# Shaping a minibinder for a Marinobacter PEP-CTERM protein

The target is a PEP-CTERM protein-sorting domain-containing protein from Marinobacter, and the sequence shown may be one domain of it.

Target sequence: MNIKMLVTSIALAGVAFSAQAVPVNVSEANGERSLQTIIAEDVIAPGYTTSLDVNTDQASPSDLWKNSDSGLSPTRYIASIAGLSGSTTFGIYDPNDLTKTYTIFDGSVDGVGAGETFGLDANGDVYSDFNTFTGVTFSSTTFGFFIDVAGQMIYSQNSLNATSTLTDQQHMVAYQGQGDTINLPGFGGDTTWTQGGWLLAWEDTLGQGSDYDFNDLVVFIESAIPVPEPGTLALLGLGLAGLGAARRRQKA

Starting binder, 64 residues: MTKEERIELLKEKAKKQLGLEDDEFEELKSGTVEWEGKIFFYLKIRSKKTGKRYSFFDEIEKEE

The site spans a target strand around Gly115 and Glu116 and loops carrying Leu72, Val109, Asp110, Asp129, Phe130, Gly186 and Phe187. The binder meets it with a helix and three strands. Every structure and outcome here is a computed prediction about that interface, not a measurement. Each step makes replacements in the binder and is compared with the running best, initially the starting design.

## 1. Val33Asp and Ser55Asp

Val33, in the binder's first strand, rests on target Phe130. Ser55, in the third, hydrogen-bonds to the target's Gly115 backbone. Do Val33Asp and Ser55Asp reduce binding?

No, predicted binding holds, and the running best stays. Asp33 still touches Phe130, while Asp55 loses the hydrogen bond and sits near the target's acidic Glu116 and Asp129. The interface seems to tolerate both charges.

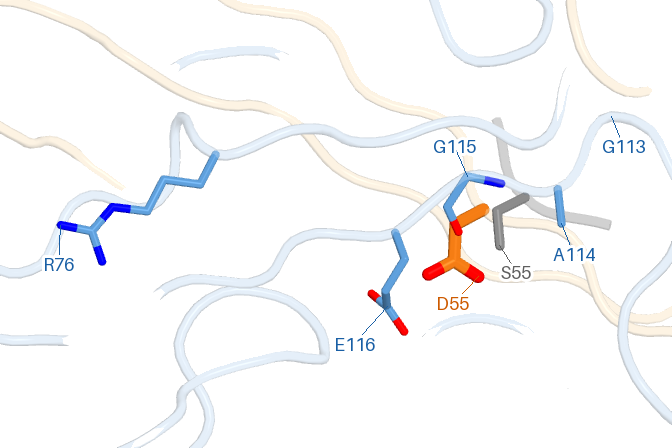
Ser55Asp near target Arg76, Gly115 and Glu116, with the old side chain gray, the new one orange and target residues blue. In every panel, a dashed line is a polar contact in that particular model; the description keeps to bonds found in a majority of the models.

## 2. Lys29His and Arg53Val

First-strand Lys29 forms a salt bridge with target Asp129, as third-strand Arg53 does with Asp110. Do Lys29His and Arg53Val leave binding intact?

Yes, it is essentially untouched in the prediction, and neither is kept. Both bridges go, but Val53 retains backbone hydrogen bonds to target Val109 and Gly111, which may matter more here than charge.

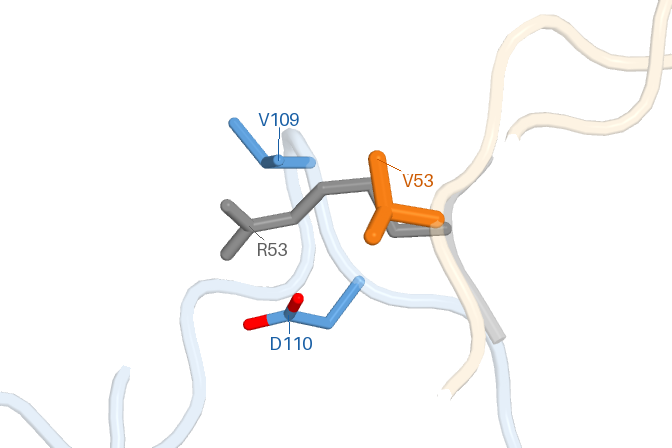
Arg53Val beside target Val109 and Asp110.

## 3. Phe40Tyr and Gly51Lys

Second-strand Phe40 lies against target Phe130, while third-strand Gly51 has no steady partner. Can you order Phe40Tyr and Gly51Lys without fear of losing binding?

Yes, binding is expected to improve, and both enter the running best. Tyr40 meets target Phe187 instead, and Lys51 just grazes Val109. The new aromatic pairing may help, though neither replacement is tested alone.

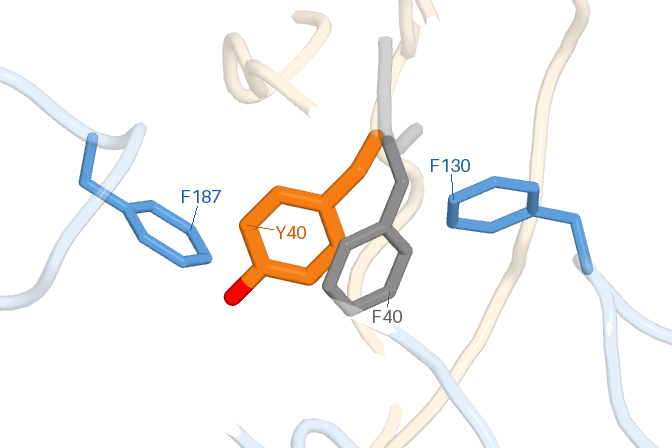
Tyr replacing Phe40, with target Phe130 and Phe187.

## 4. Lys13Arg and Tyr42Arg

Lys13, on the helix, leans on target Phe187, and second-strand Tyr42 on Phe130. Are Lys13Arg and Tyr42Arg worth making?

Probably, yes. A gain in binding is predicted, and both are carried forward. Arg13 adds a hydrogen bond to the target's Gly186 backbone and touches Gly188. Arg42 keeps the Phe130 contact and forms a salt bridge with Asp129. Arginine's long, flat-tipped side chain can pack and donate hydrogen bonds at once, which plausibly suits both spots.

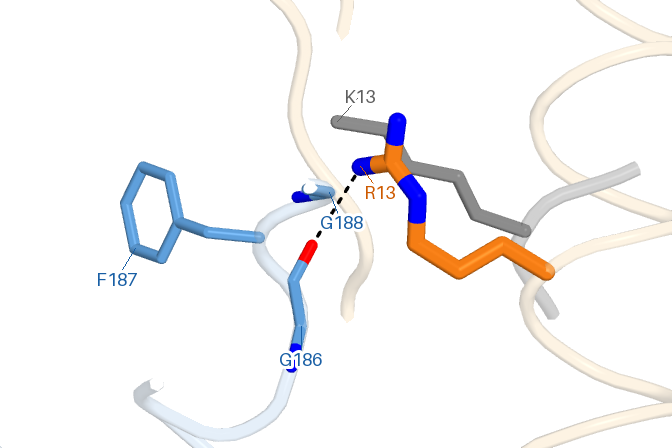
Lys13Arg beside target Gly186, Phe187 and Gly188.

## 5. Glu34Asp and Phe56Trp

First-strand Glu34 makes a backbone hydrogen bond to target Asn131, and third-strand Phe56 covers Gly186. What do Glu34Asp and Phe56Trp do to complex formation?

It is predicted to be strongly disfavored, so both are dropped. Asp34 hardly reaches Asn131. Trp56 gains a hydrogen bond to Gly186, but binder Arg13 loses its own, and binder Trp35 loses its bonds to target Thr75. The larger ring may disturb the fit, though the shorter acid could also be responsible.

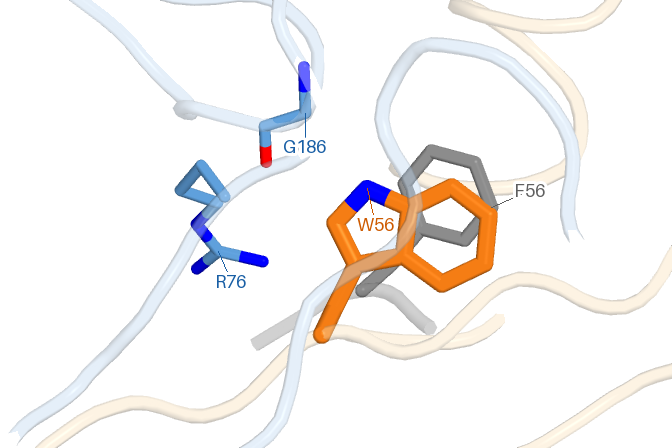
Phe56Trp with target Arg76 and Gly186.

## 6. Glu36Lys and Lys52Ile

Glu36, in a binder loop, hydrogen-bonds to target Ser73 and pairs with Arg76. Third-strand Lys52 bonds to the target's Gly107 backbone and lies along Ser108 to Gly111. Do Glu36Lys and Lys52Ile reduce binding?

Yes, predicted binding falls sharply, and the pair is rejected. The binder cannot be placed reliably, so no new contacts can be read. On chemical grounds, Lys36 could repel Arg76, and isoleucine lacks lysine's reach and amino group.

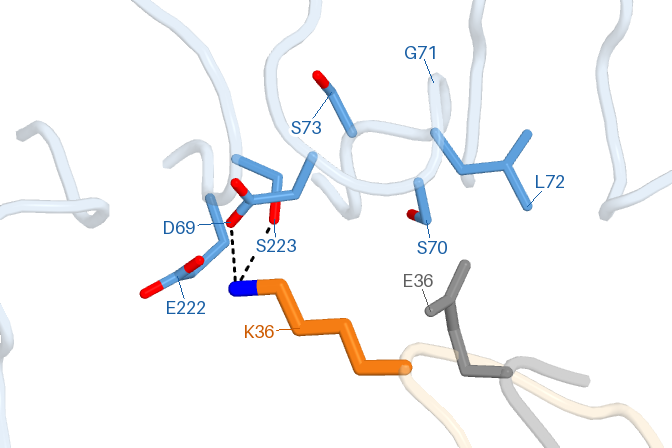
Glu36Lys with target Asp69, Ser73 and Glu222.

## 7. Lys52Gln and Phe56Asn

Lys52 follows the target's Gly107 to Gly111 loop, and Phe56 rests on Gly186. Do Lys52Gln and Phe56Asn leave binding intact?

No, they severely impair modelled binding and are discarded. The binder shifts, and Gln52 only brushes target Val109. Asn56 hydrogen-bonds to target Arg76 and Gly186, but these bonds apparently cannot make up for the lost packing.

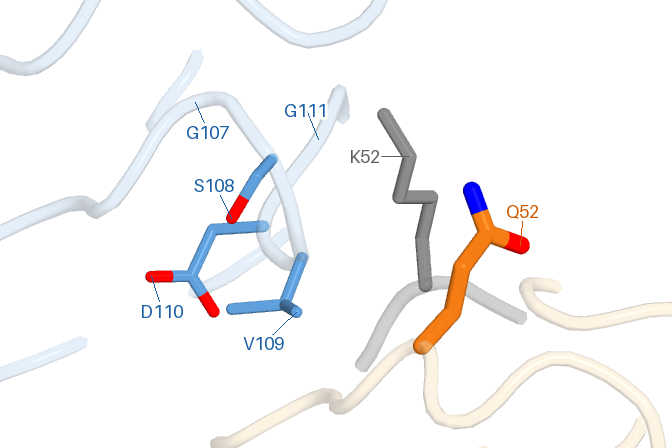
Lys52Gln along the target loop from Gly107 to Gly111.

## 8. Lys29Pro and Trp35Phe

Lys29 pairs with target Asp129. Trp35, in the same strand, hydrogen-bonds to target Thr75 and touches Arg76, Tyr77, Thr117 and Phe130. Can you safely order Lys29Pro and Trp35Phe?

No, a steep drop in binding is predicted, and neither is kept. Pro29 has no steady partner, while Phe35 loses the Thr75 bonds and settles among target Tyr77, Leu184 and Phe187. Proline lacks a backbone NH and may distort the strand, but either replacement could contribute.

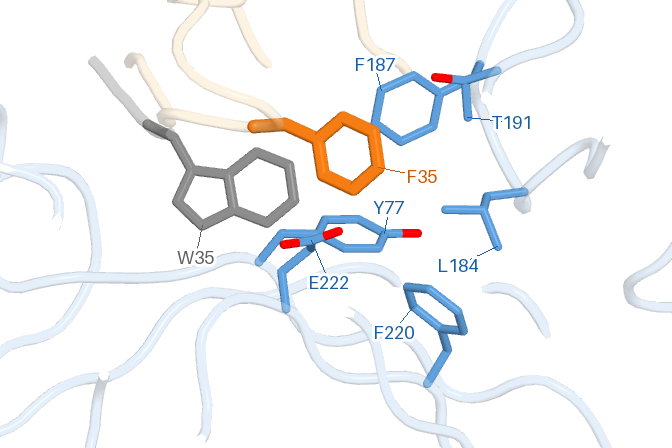
Trp35Phe with target Tyr77, Leu184 and Phe187, the old binder laid onto the new pose.

## 9. Lys29Glu and Lys52Ile

Again, Lys29 bridges to target Asp129 and Lys52 lines the loop around Val109. Are Lys29Glu and Lys52Ile worth trying?

Probably not; binding is predicted to fall a long way, and the running best stands. No trustworthy binding position emerges. Glu29 could repel Asp129, and Ile52 recurs from step 6, which casts suspicion on it without isolating it.

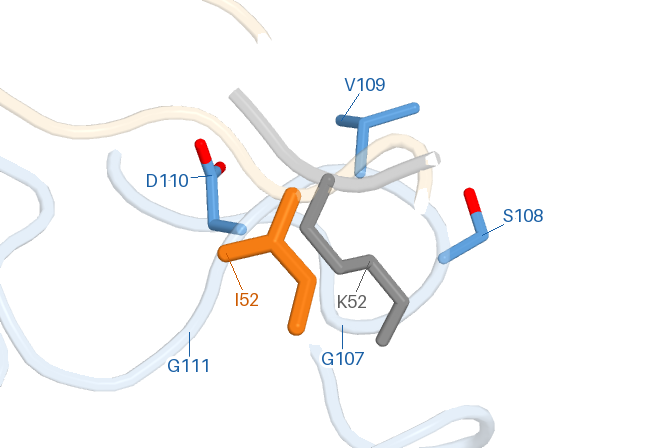
Lys52Ile beside target Gly107, Val109 and Asp110.

## 10. Val33Met and Gly37His

Val33 sits on target Phe130, and Gly37, in a binder loop, skims Leu72. How do Val33Met and Gly37His affect complex formation?

They are predicted to leave it about the same and are not adopted. The binder shifts, Met33 reaches target Pro74 as well as Phe130, and His37 finds no lasting contact. Added packing may be offset by hydrogen bonds lost elsewhere.

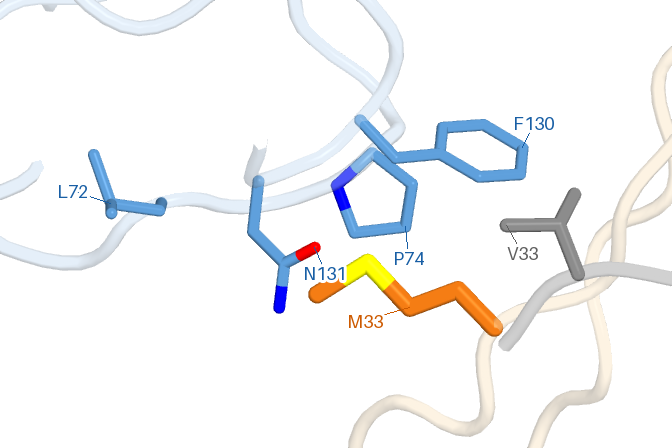
Val33Met with target Leu72, Pro74, Phe130 and Asn131.

## 11. Glu34Ala

Glu34 holds target Asn131 through a backbone hydrogen bond. Does Glu34Ala reduce binding?

No, it increases predicted binding and joins the running best. Ala34 keeps that bond, adds backbone bonds to target Ser73 and Thr75, and touches Leu72. Neighboring Trp35 gives up its Thr75 bonds and meets target Phe187. A small, uncharged side chain probably lets the strand settle closer, something the still acidic Asp34 of step 5 may not allow.

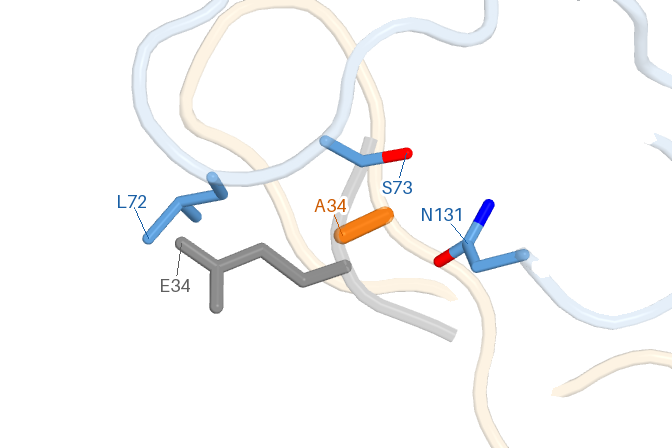
Glu34Ala with target Leu72, Ser73 and Asn131, the old binder laid onto the new pose.

## 12. Gln17Glu and Trp35Ile

Gln17, on the helix, hydrogen-bonds to the target backbone at Gly186 and Phe187. Trp35 now touches target Arg76, Tyr77, Thr117, Phe187 and Glu222. Do Gln17Glu and Trp35Ile leave binding intact?

Yes, modelled binding is about level, and the running best stays. Glu17 keeps only the Gly186 bond, and Ile35 touches just Arg76 and Thr117. New bonds from binder Arg13 to Phe187 and binder Glu36 to target Thr75 may compensate.

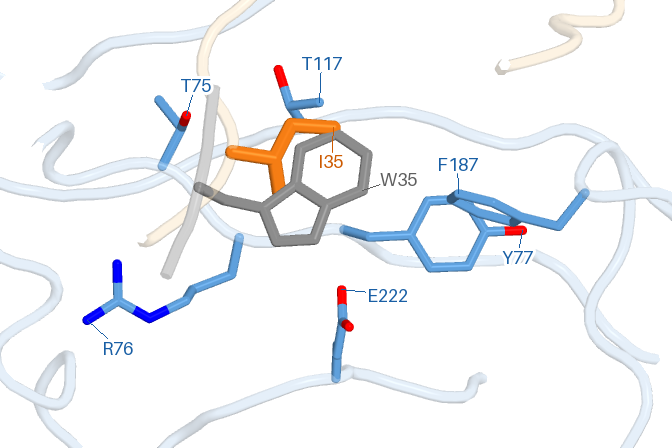
Trp35Ile with target Arg76, Tyr77, Thr117 and Phe187.

## 13. Lys29Leu

Lys29 now rests on target Phe130 as well as pairing with Asp129. Can you order Lys29Leu without worry?

No, binding is expected to drop substantially, so lysine stays. Leu29 holds neither partner, and binder Ala34 loses target Leu72 and Ser73. Lysine may help seat the whole strand. Yet His29 gave up the salt bridge at no apparent cost in step 2, so its value may depend on the surrounding design.

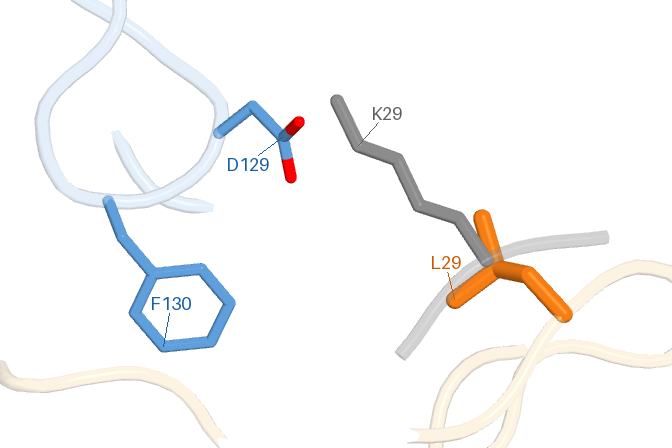
Lys29Leu beside target Asp129 and Phe130.

## 14. Ser55Asp and Phe57Val

Ser55 only lightly touches target Gly115 and Gly186. Third-strand Phe57 packs against target Tyr77, Gly115 and Phe187, and bonds backbone to backbone with Gly186. Are Ser55Asp and Phe57Val worthwhile?

Probably not; a large loss of binding is predicted, and both are set aside. Asp55 gains a salt bridge with target Arg76. Val57 keeps Gly186 and Phe187 but loses Tyr77 and Gly115. Since Asp55 was tolerated in step 1, the missing ring is the likelier cause, although the design has changed since then.

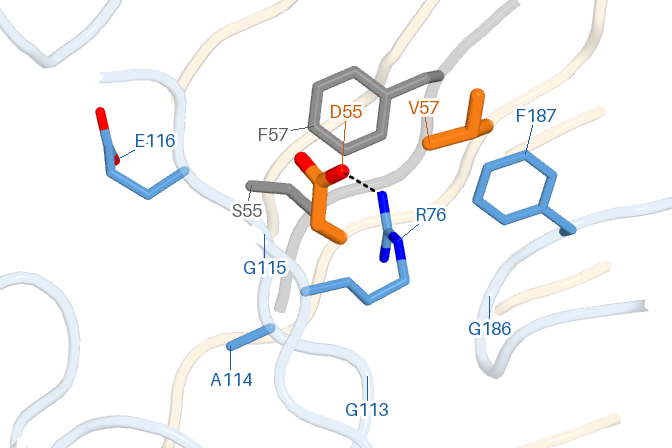
Ser55Asp and Phe57Val with target Arg76, Gly115, Gly186 and Phe187.

## 15. Arg53His and Phe56Tyr

Arg53 bonds to the target backbone at Val109 and Gly111 and pairs with Asp110, while Phe56 lies on Gly186. What do Arg53His and Phe56Tyr mean for complex formation?

It is predicted to be heavily disfavored, and neither is retained. His53 keeps the backbone bonds but loses the salt bridge, and Tyr56 still lies on Gly186. These contacts explain little, since Val53 lost the same bridge without apparent harm. Suspicion falls on position 56, where every replacement has accompanied a large predicted loss.

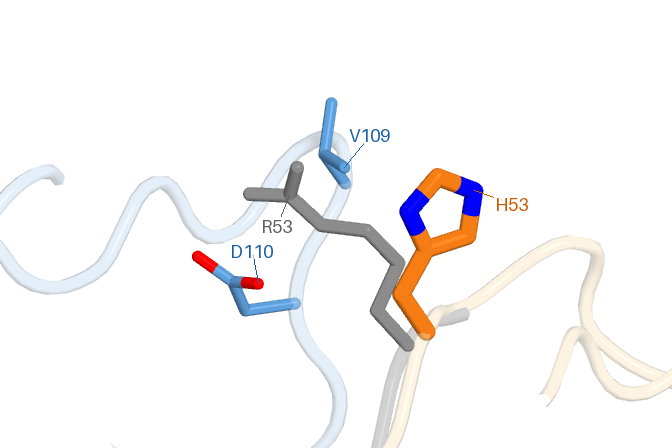
Arg53His beside target Val109 and Asp110.

## What this target wants

The overall best is the design from step 11, carrying Lys13Arg, Glu34Ala, Phe40Tyr, Tyr42Arg and Gly51Lys. It is predicted to bind far better than the start, with a confidently modelled interface.

Final binder: MTKEERIELLKERAKKQLGLEDDEFEELKSGTVAWEGKIYFRLKIRSKKTKKRYSFFDEIEKEE

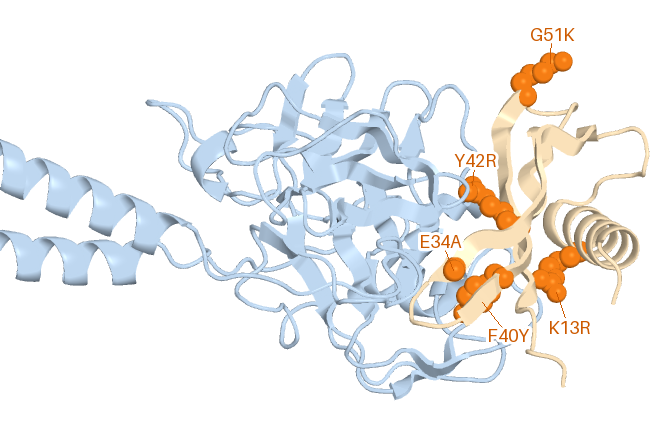
The whole final complex, with the target pale blue, the binder pale orange and side chains that differ from the start as orange spheres.

The predictions favor long, positive side chains at binder positions 29 and 42, facing target Asp129 and Phe130, and lysine at 52 along the Gly107 to Gly111 loop. Around target Gly186 and Phe187, they favor Arg13 for hydrogen bonding and packing, with aromatic rings from Tyr40, Phe56 and Phe57. Position 34 does best with a small, uncharged alanine whose backbone can meet the target, and position 53 seems to contribute largely through its backbone. Binder positions 17, 33, 35 and 37 allow some variation.

The predictions argue against leucine, proline or glutamate at 29, against replacing Lys52 or Phe56, against shrinking Phe57, and against reversing the charge of Glu36 opposite target Arg76. Of these warnings, only Lys29Leu rests on a replacement made alone.